The target is a cohesin domain-containing protein: MTMNAIRLTTLCLALMGCQDEPAPVTGPTPPPVQQGVAAYITVDNLNAAPGQSVRVRVEVQVGAQQNFKVGSYTGRLRFDPGKLEYKQENAINDGLRVANPLGAAHGEIRFAGASAMGFTTLVLYDGTFQVKAAGYAQGMQLTMEELSAALSLQNLQSQVRVNSQVFLSRTANH

The starting binder was a nanobody, numbered here sequentially along its chain: QVQLVESGGGLVQVGGSLRLSCVVSGSVSGIGIMGWYRQAPGKRREMVADISFDGNSTYAGSVKGRFTISRDNAKKTSYLQMNNVKPEDTGVYYCRLLAFESYWGQGTQVTVSS

In silico complex, binder last:
Amino acid sequence: MTMNAIRLTTLCLALMGCQDEPAPVTGPTPPPVQQGVAAYITVDNLNAAPGQSVRVRVEVQVGAQQNFKVGSYTGRLRFDPGKLEYKQENAINDGLRVANPLGAAHGEIRFAGASAMGFTTLVLYDGTFQVKAAGYAQGMQLTMEELSAALSLQNLQSQVRVNSQVFLSRTANH
Amino acid sequence: QVQLVESGGGLVQVGGSLRLSCVVSGSVSGIGIMGWYRQAPGKRREMVADISFDGNSTYAGSVKGRFTISRDNAKKTSYLQMNNVKPEDTGVYYCRLLAFESYWGQGTQVTVSS
Repeated sequence: MTMNAIRLTTLCLALMGCQDEPAPVTGPTPPPVQQGVAAYITVDNLNAAPGQSVRVRVEVQVGAQQNFKVGSYTGRLRFDPGKLEYKQENAINDGLRVANPLGAAHGEIRFAGASAMGFTTLVLYDGTFQVKAAGYAQGMQLTMEELSAALSLQNLQSQVRVNSQVFLSRTANH
Repeated sequence: QVQLVESGGGLVQVGGSLRLSCVVSGSVSGIGIMGWYRQAPGKRREMVADISFDGNSTYAGSVKGRFTISRDNAKKTSYLQMNNVKPEDTGVYYCRLLAFESYWGQGTQVTVSS
């Protein structure tokens, strides 16, 4: 035991300057979208332990073949309040946004936004939650109730597809 | 039932001023985003201005510097102050409340004449 502990200690000391950060969190990421609008939930950690924080986002992708920006939206984020505790909304400096956390104790946050020229940031909601139990990601649900294009004001609701899978946020773009 | 009622529309001379009001009534919180939109004959409806519950505002480029949106949260009312109006400002002006559902007013006519 002591010889193996000494070797592990020496190896860790040799690498200490290069490994101050935790290992990357892995998991599924959203696939590319060609047409319409895909909406989904992302988290920065799919396997956070109780007591840790997790950042929960609602994101959209506008299909690569589409020629519009999102102009306004409404939706609901649902979660298991036995597994996640809402802590705060995080600011997104793009357009006007509002969230209603009054239902958070019962596992619901409602959100809305509008942008005159269209959103340049495709994150529709960003919140910080504390994990209370494992399995918090699998119980999350997203409903998009309205989505409209900027400028034309075209109603896009029939083109919105909500993906029920919760994805990992892309860490390379932080 | 939720209703949005615009008022203050009418005839205004080029370079003049006009103030529109929109009152929200019914069983709905006024905490959402309030806005003004307009539609000229034969044109699509376009955004003019939006204002958040906290008073942050955004404007279409064509009206920035000439129009000011404001709100009185206690009265559930938004205002659009239109200054230095131009012929292209002619149209039906609609108010909107974007809370967690979208509500629209029936519109008020603004006509800019020389």

All structures and binding outcomes below are predictions, with no experimental measurements behind them.

## Variant 1: T58N and L98M

Following T58N and L98M, predicted binding was greatly reduced relative to the starting design. The binder's Thr58, in CDR2, had rested against target Leu96, while Leu98, in CDR3, lay across target Thr74, Ala112 and Gly113. The variant could not be placed reliably on the target. A more polar asparagine or a more flexible methionine may have loosened this packing.

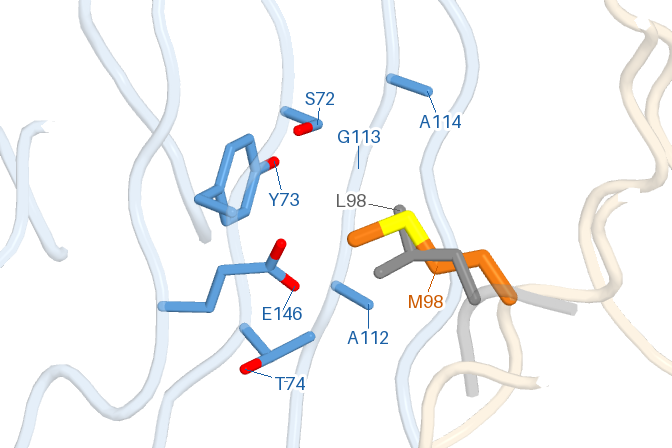
L98M, with the old side chain in gray, the new one in orange, and target residues including Thr74, Ala112 and Gly113 in blue. The close-ups each come from a single predicted structure, whose polar contacts are dashed; the discussion ignores those that don't recur across predictions.

## Variant 2: A99E and S102N

With A99E and S102N, the binder was predicted to perform about like the current lead, still the starting design. In CDR3, neither alanine nor glutamate at 99 kept a lasting contact with the target, and Asn102 only grazed target Glu146, as serine had.

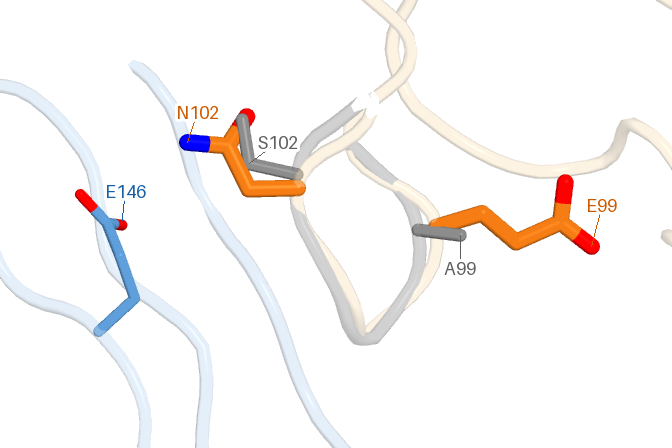
S102N and A99E, shown with target Glu146.

## Variant 3: I33V and I51V

The predicted effect of I33V and I51V on affinity was severely detrimental. The binder's Ile33, in CDR1, had nestled against target Leu96, Arg97, Val98, Gly113 and Ala114, whereas Ile51, in CDR2, merely brushed Leu96. No dependable binding mode emerged afterward. Shortening the well-packed Ile33 is the likelier cause, though neither mutation was tested alone.

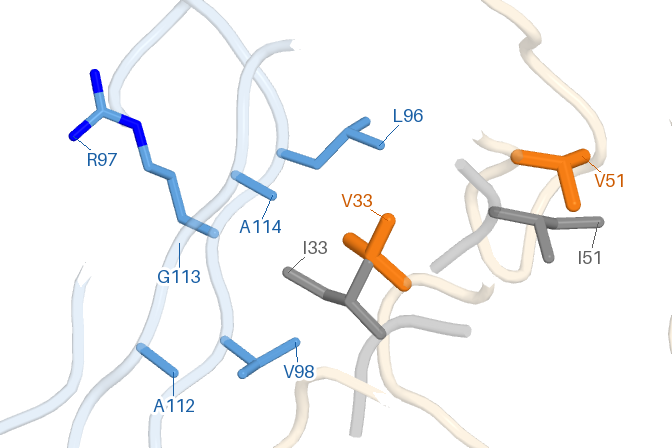
I33V and I51V, with target Leu96, Arg97, Val98, Gly113 and Ala114.

## Variant 4: T58W and F100W

Versus the current lead, the T58W and F100W variant was predicted to bind worse. The binder's Phe100, in CDR3, had covered a target patch formed by Val98, Ala99, Asn100, Arg110, Phe111 and Ala112. Tryptophan kept only Asn100, Arg110 and Phe111. Binder position 58 traded target Leu96 for Ala116, and binder Leu98 picked up target Ala114. The bulky rings seem to have shifted the fit unfavorably.

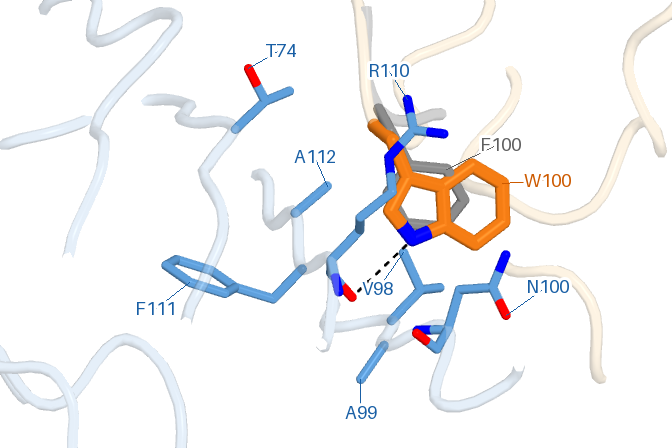
F100W, with target Val98, Asn100, Arg110 and Phe111.

## Variant 5: N56Y and A99Q

As a result of N56Y and A99Q, predicted affinity fell sharply. The binder's Asn56, in CDR2, had only skimmed target Leu96, and its Ala99 had no stable partner. The variant gave no trustworthy complex, and those sparse contacts do not explain the loss.

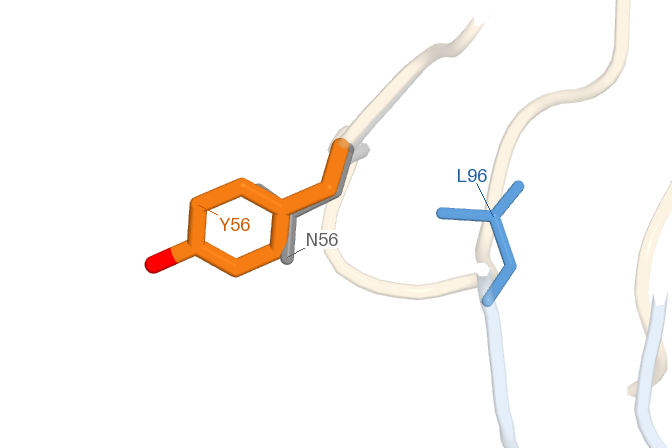
N56Y, shown with target Leu96.

## Variant 6: I33V and F100Y

For the I33V and F100Y variant, binding was expected to deteriorate greatly. Both mutations altered broadly packed binder residues, trimming Ile33 beside target Leu96 and adding a hydroxyl to the ring beside target Phe111. The resulting orientation was uncertain. Lost packing or an awkwardly buried hydroxyl could be responsible.

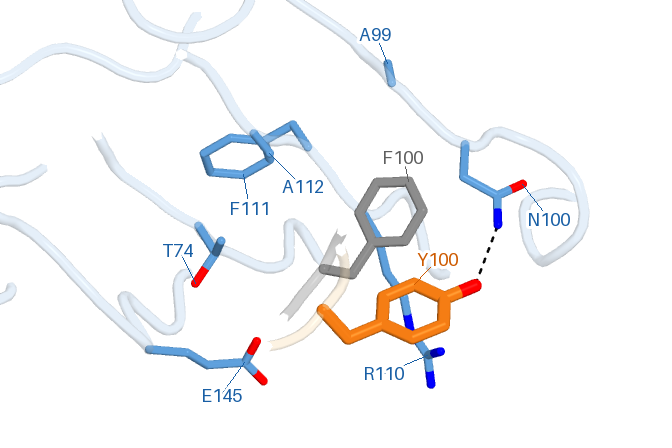
F100Y, with target Thr74, Asn100, Arg110 and Phe111.

## Variant 7: G32H and I51F

Following G32H and I51F, predicted binding was essentially unaltered. Binder positions 32, in CDR1, and 51, in CDR2, stayed in glancing contact with target Val98 and Leu96, respectively. Nearby, binder Asp50 settled against target Leu96 and binder Phe53 against target Val98, without evident benefit. The starting design remained the current lead.

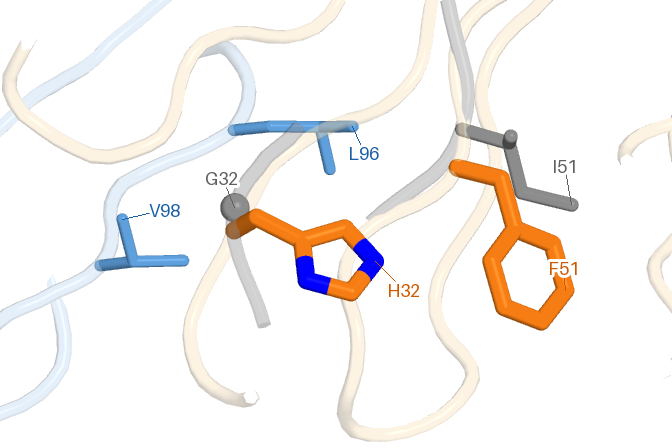
I51F and G32H, with target Leu96 and Val98.

## Variant 8: I51P and F100R

With I51P and F100R, the binder was predicted to underperform the current lead by a wide margin. No convincing bound structure remained. Arginine put a charge where the binder's Phe100 had lain on a partly nonpolar patch, and target Arg110 may have repelled it. Binder Ile51 had little contact to lose, but proline could have distorted the backbone.

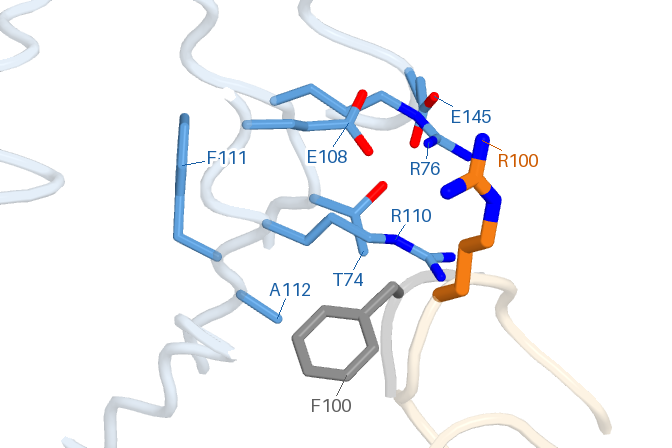
F100R, with the variant laid onto the earlier design's pose beside target Thr74, Arg110 and Phe111.

## Variant 9: S52W and Y59I

The computed effect of S52W and Y59I on affinity was strongly detrimental. In CDR2, Ser52 had lightly touched target Leu96, and Tyr59 target Ala116. The variant's placement was unresolved. Tryptophan may have been too large for the space, though losing the tyrosine could also have mattered.

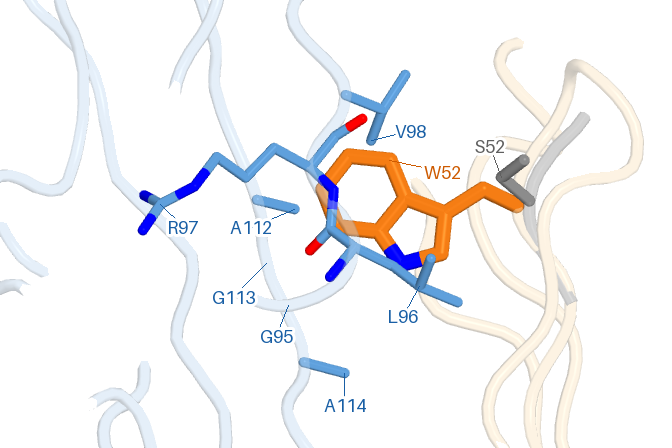
S52W, with the variant superimposed on the earlier design's pose beside target Leu96, Arg97 and Val98.

## Variant 10: D50T and F100L

Versus the current lead, the D50T and F100L variant was predicted to bind far worse. The binder's Asp50, in CDR2, had sat at the fringe of target Leu96 and Ala114, while Phe100 was extensively packed. A smaller, nonaromatic leucine plausibly covered less surface, but the new complex was too uncertain to tell.

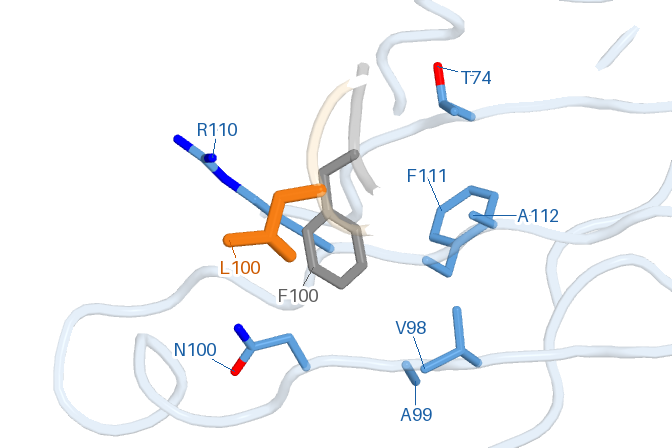
F100L, with target Val98, Asn100, Arg110 and Phe111.

## Variant 11: I31F and T58L

As a result of I31F and T58L, predicted affinity increased greatly. In CDR1, Ile31 had scarcely reached target Val98 and Asn100. Phe31 spread over both, along with target Ala99, Arg110, Phe111 and Ala112. This was the patch previously held by the binder's Phe100, which let go of Val98, Asn100 and Phe111.

In CDR2, Leu58 kept threonine's contact with target Leu96 and added Gly95 and Ser115. An aromatic ring may fit the patch better from CDR1, and leucine's longer reach may also have helped, but the effects cannot be separated. This variant became the current lead.

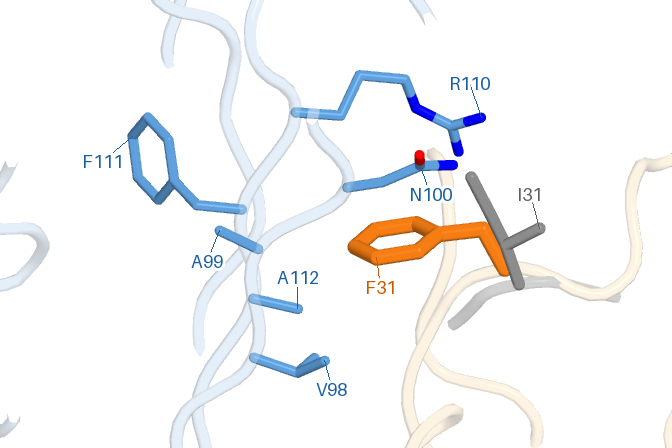
I31F, with the old binder laid onto the new pose beside target Val98, Asn100, Arg110 and Phe111.

## Variant 12: L58E and E101R

For the L58E and E101R variant, binding was expected to improve. The binder's Glu58 still lay against target Gly95 and Leu96, gave up Ser115, and formed a hydrogen bond to the backbone of target Ala116. Glutamate can pack with its carbon stem while its tip accepts a hydrogen bond, which may suit this spot.

In CDR3, Glu101 had brushed target Glu146, and Arg101 brushed both Glu146 and Thr74, perhaps relieving charge repulsion. Both mutations were carried forward.

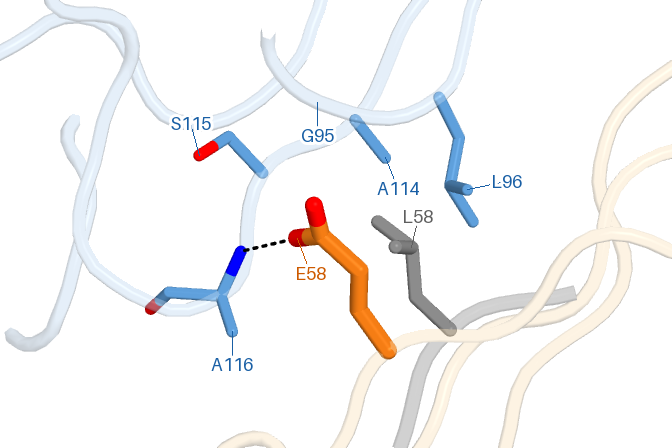
L58E, with target Gly95, Leu96, Ser115 and Ala116.

## Variant 13: F100H and S102I

Following F100H and S102I, predicted binding was about the same. The binder's Phe100 had leaned on target Arg110 and made a backbone hydrogen bond to target Thr74, whereas histidine only grazed these and Glu145. Binder Ile102 replaced serine's hydrogen bonds to target Glu146 with packing, and binder Arg96 lost its salt bridge to that glutamate. Position 100 probably mattered less now that Phe31 occupied its former patch. Neither mutation was kept.

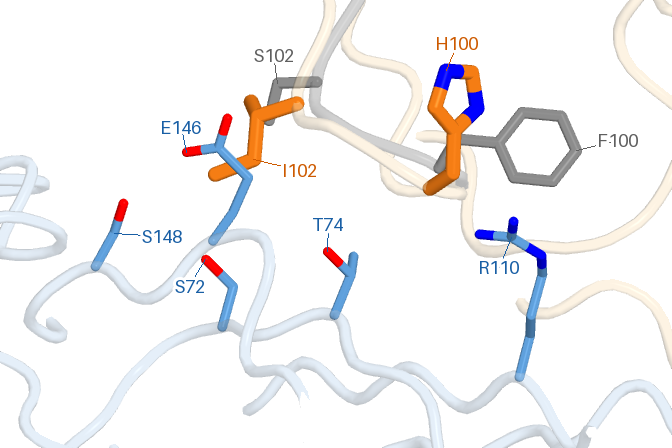
F100H and S102I, with target Thr74, Arg110 and Glu146.

## Variant 14: S57N and S102A

With S57N and S102A, the binder was predicted to perform much like the current lead, which stayed in place. Position 57, in CDR2, remained at the edge of target Leu96. Binder Ala102 rested against target Glu146 without serine's hydrogen bonds, and binder Arg96 again lost its salt bridge, while binder Leu98 gained target Ala112. The polar links to Glu146 appear dispensable, perhaps because water competes for them.

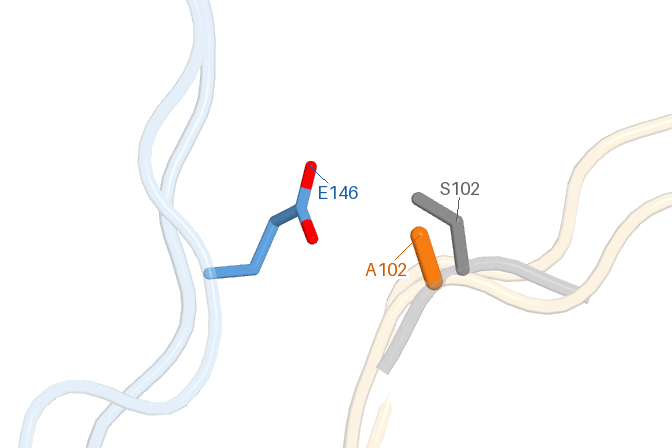
S102A, shown with target Glu146.

## Variant 15: S57G and L98D

The predicted effect of S57G and L98D on affinity was highly detrimental. Binder Leu98 had pressed against target Thr74, while Ser57 hardly met target Leu96. No clear bound arrangement was found for the variant. Burying aspartate's charge in place of leucine would probably be costly, and glycine may also have loosened CDR2.

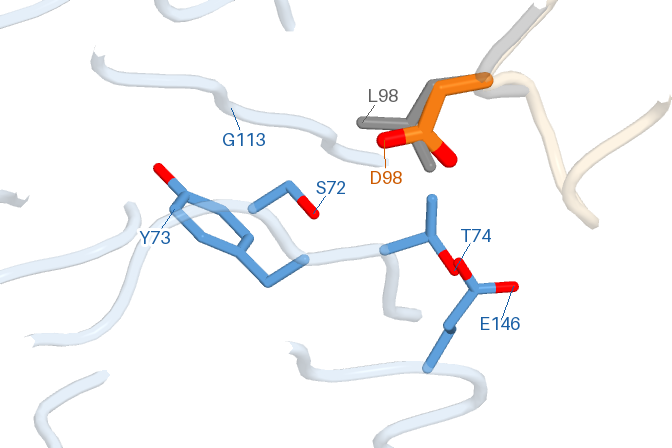
L98D, with the variant overlaid on the earlier design's pose beside target Ser72, Tyr73, Thr74 and Glu146.

## Variant 16: M34I and S52L

Versus the current lead, the M34I and S52L variant was predicted to bind better. The binder's Ser52 had only skirted target Leu96 and Val98, but leucine fitted against Leu96 and Arg97. It may fill a space too tight for the tryptophan tried earlier. Position 34, in CDR1, had no persistent target contact before or after, so any contribution was probably indirect.

Elsewhere, binder Phe31 regained packing against target Arg110, the backbone hydrogen bond to target Thr74 passed from binder Phe100 to binder Ala99, and the salt bridge from binder Arg96 was lost. Both mutations were kept.

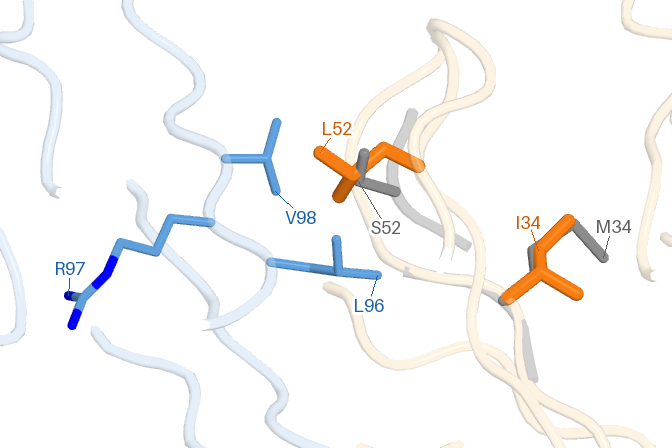
S52L and M34I, with target Leu96, Arg97 and Val98.

## What this target wants from a binder

Variant 16 was the best design overall, carrying I31F, M34I, S52L, T58E and E101R. It was predicted to bind far better than the starting design, with a confidently modelled interface.

Final sequence: QVQLVESGGGLVQVGGSLRLSCVVSGSVSGFGIIGWYRQAPGKRREMVADILFDGNSEYAGSVKGRFTISRDNAKKTSYLQMNNVKPEDTGVYYCRLLAFRSYWGQGTQVTVSS

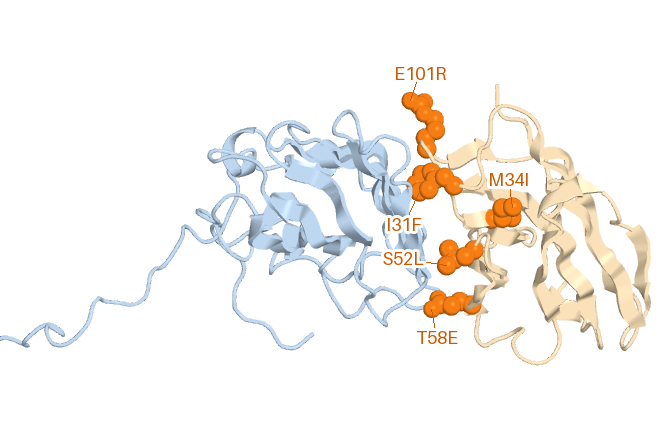
The whole final complex, with the target in pale blue, the binder in pale orange, and side chains that differ from the start as orange spheres.

The predictions favor a phenylalanine on the target patch spanning Val98 to Asn100 and Arg110 to Ala112, supplied in the best design by binder position 31. Around target Leu96, they favor medium-sized aliphatic side chains, namely the binder's Ile33 and Leu52. Binder position 58 suited leucine or glutamate, the latter also reaching the backbone of target Ala116.

In CDR3, the favored design keeps a nonpolar Leu98 against target Tyr73, Thr74 and Ala112, with Arg96 hydrogen-bonded to target Ser72. The binder's framework residues Tyr37, Arg44 and Arg45 meet the target loop from Leu151 to Leu153, and its Met47 meets target Ala116, though none of these was varied. Binder position 102 was tolerant, and the salt bridge to target Glu146 seemed optional.

The predictions argue against shortening binder Ile33, placing a negative charge at 98, putting tryptophan at 52 or 58, or replacing Phe100 before another ring covers its patch. Because every variant paired two mutations, these preferences for individual residues remain inferences.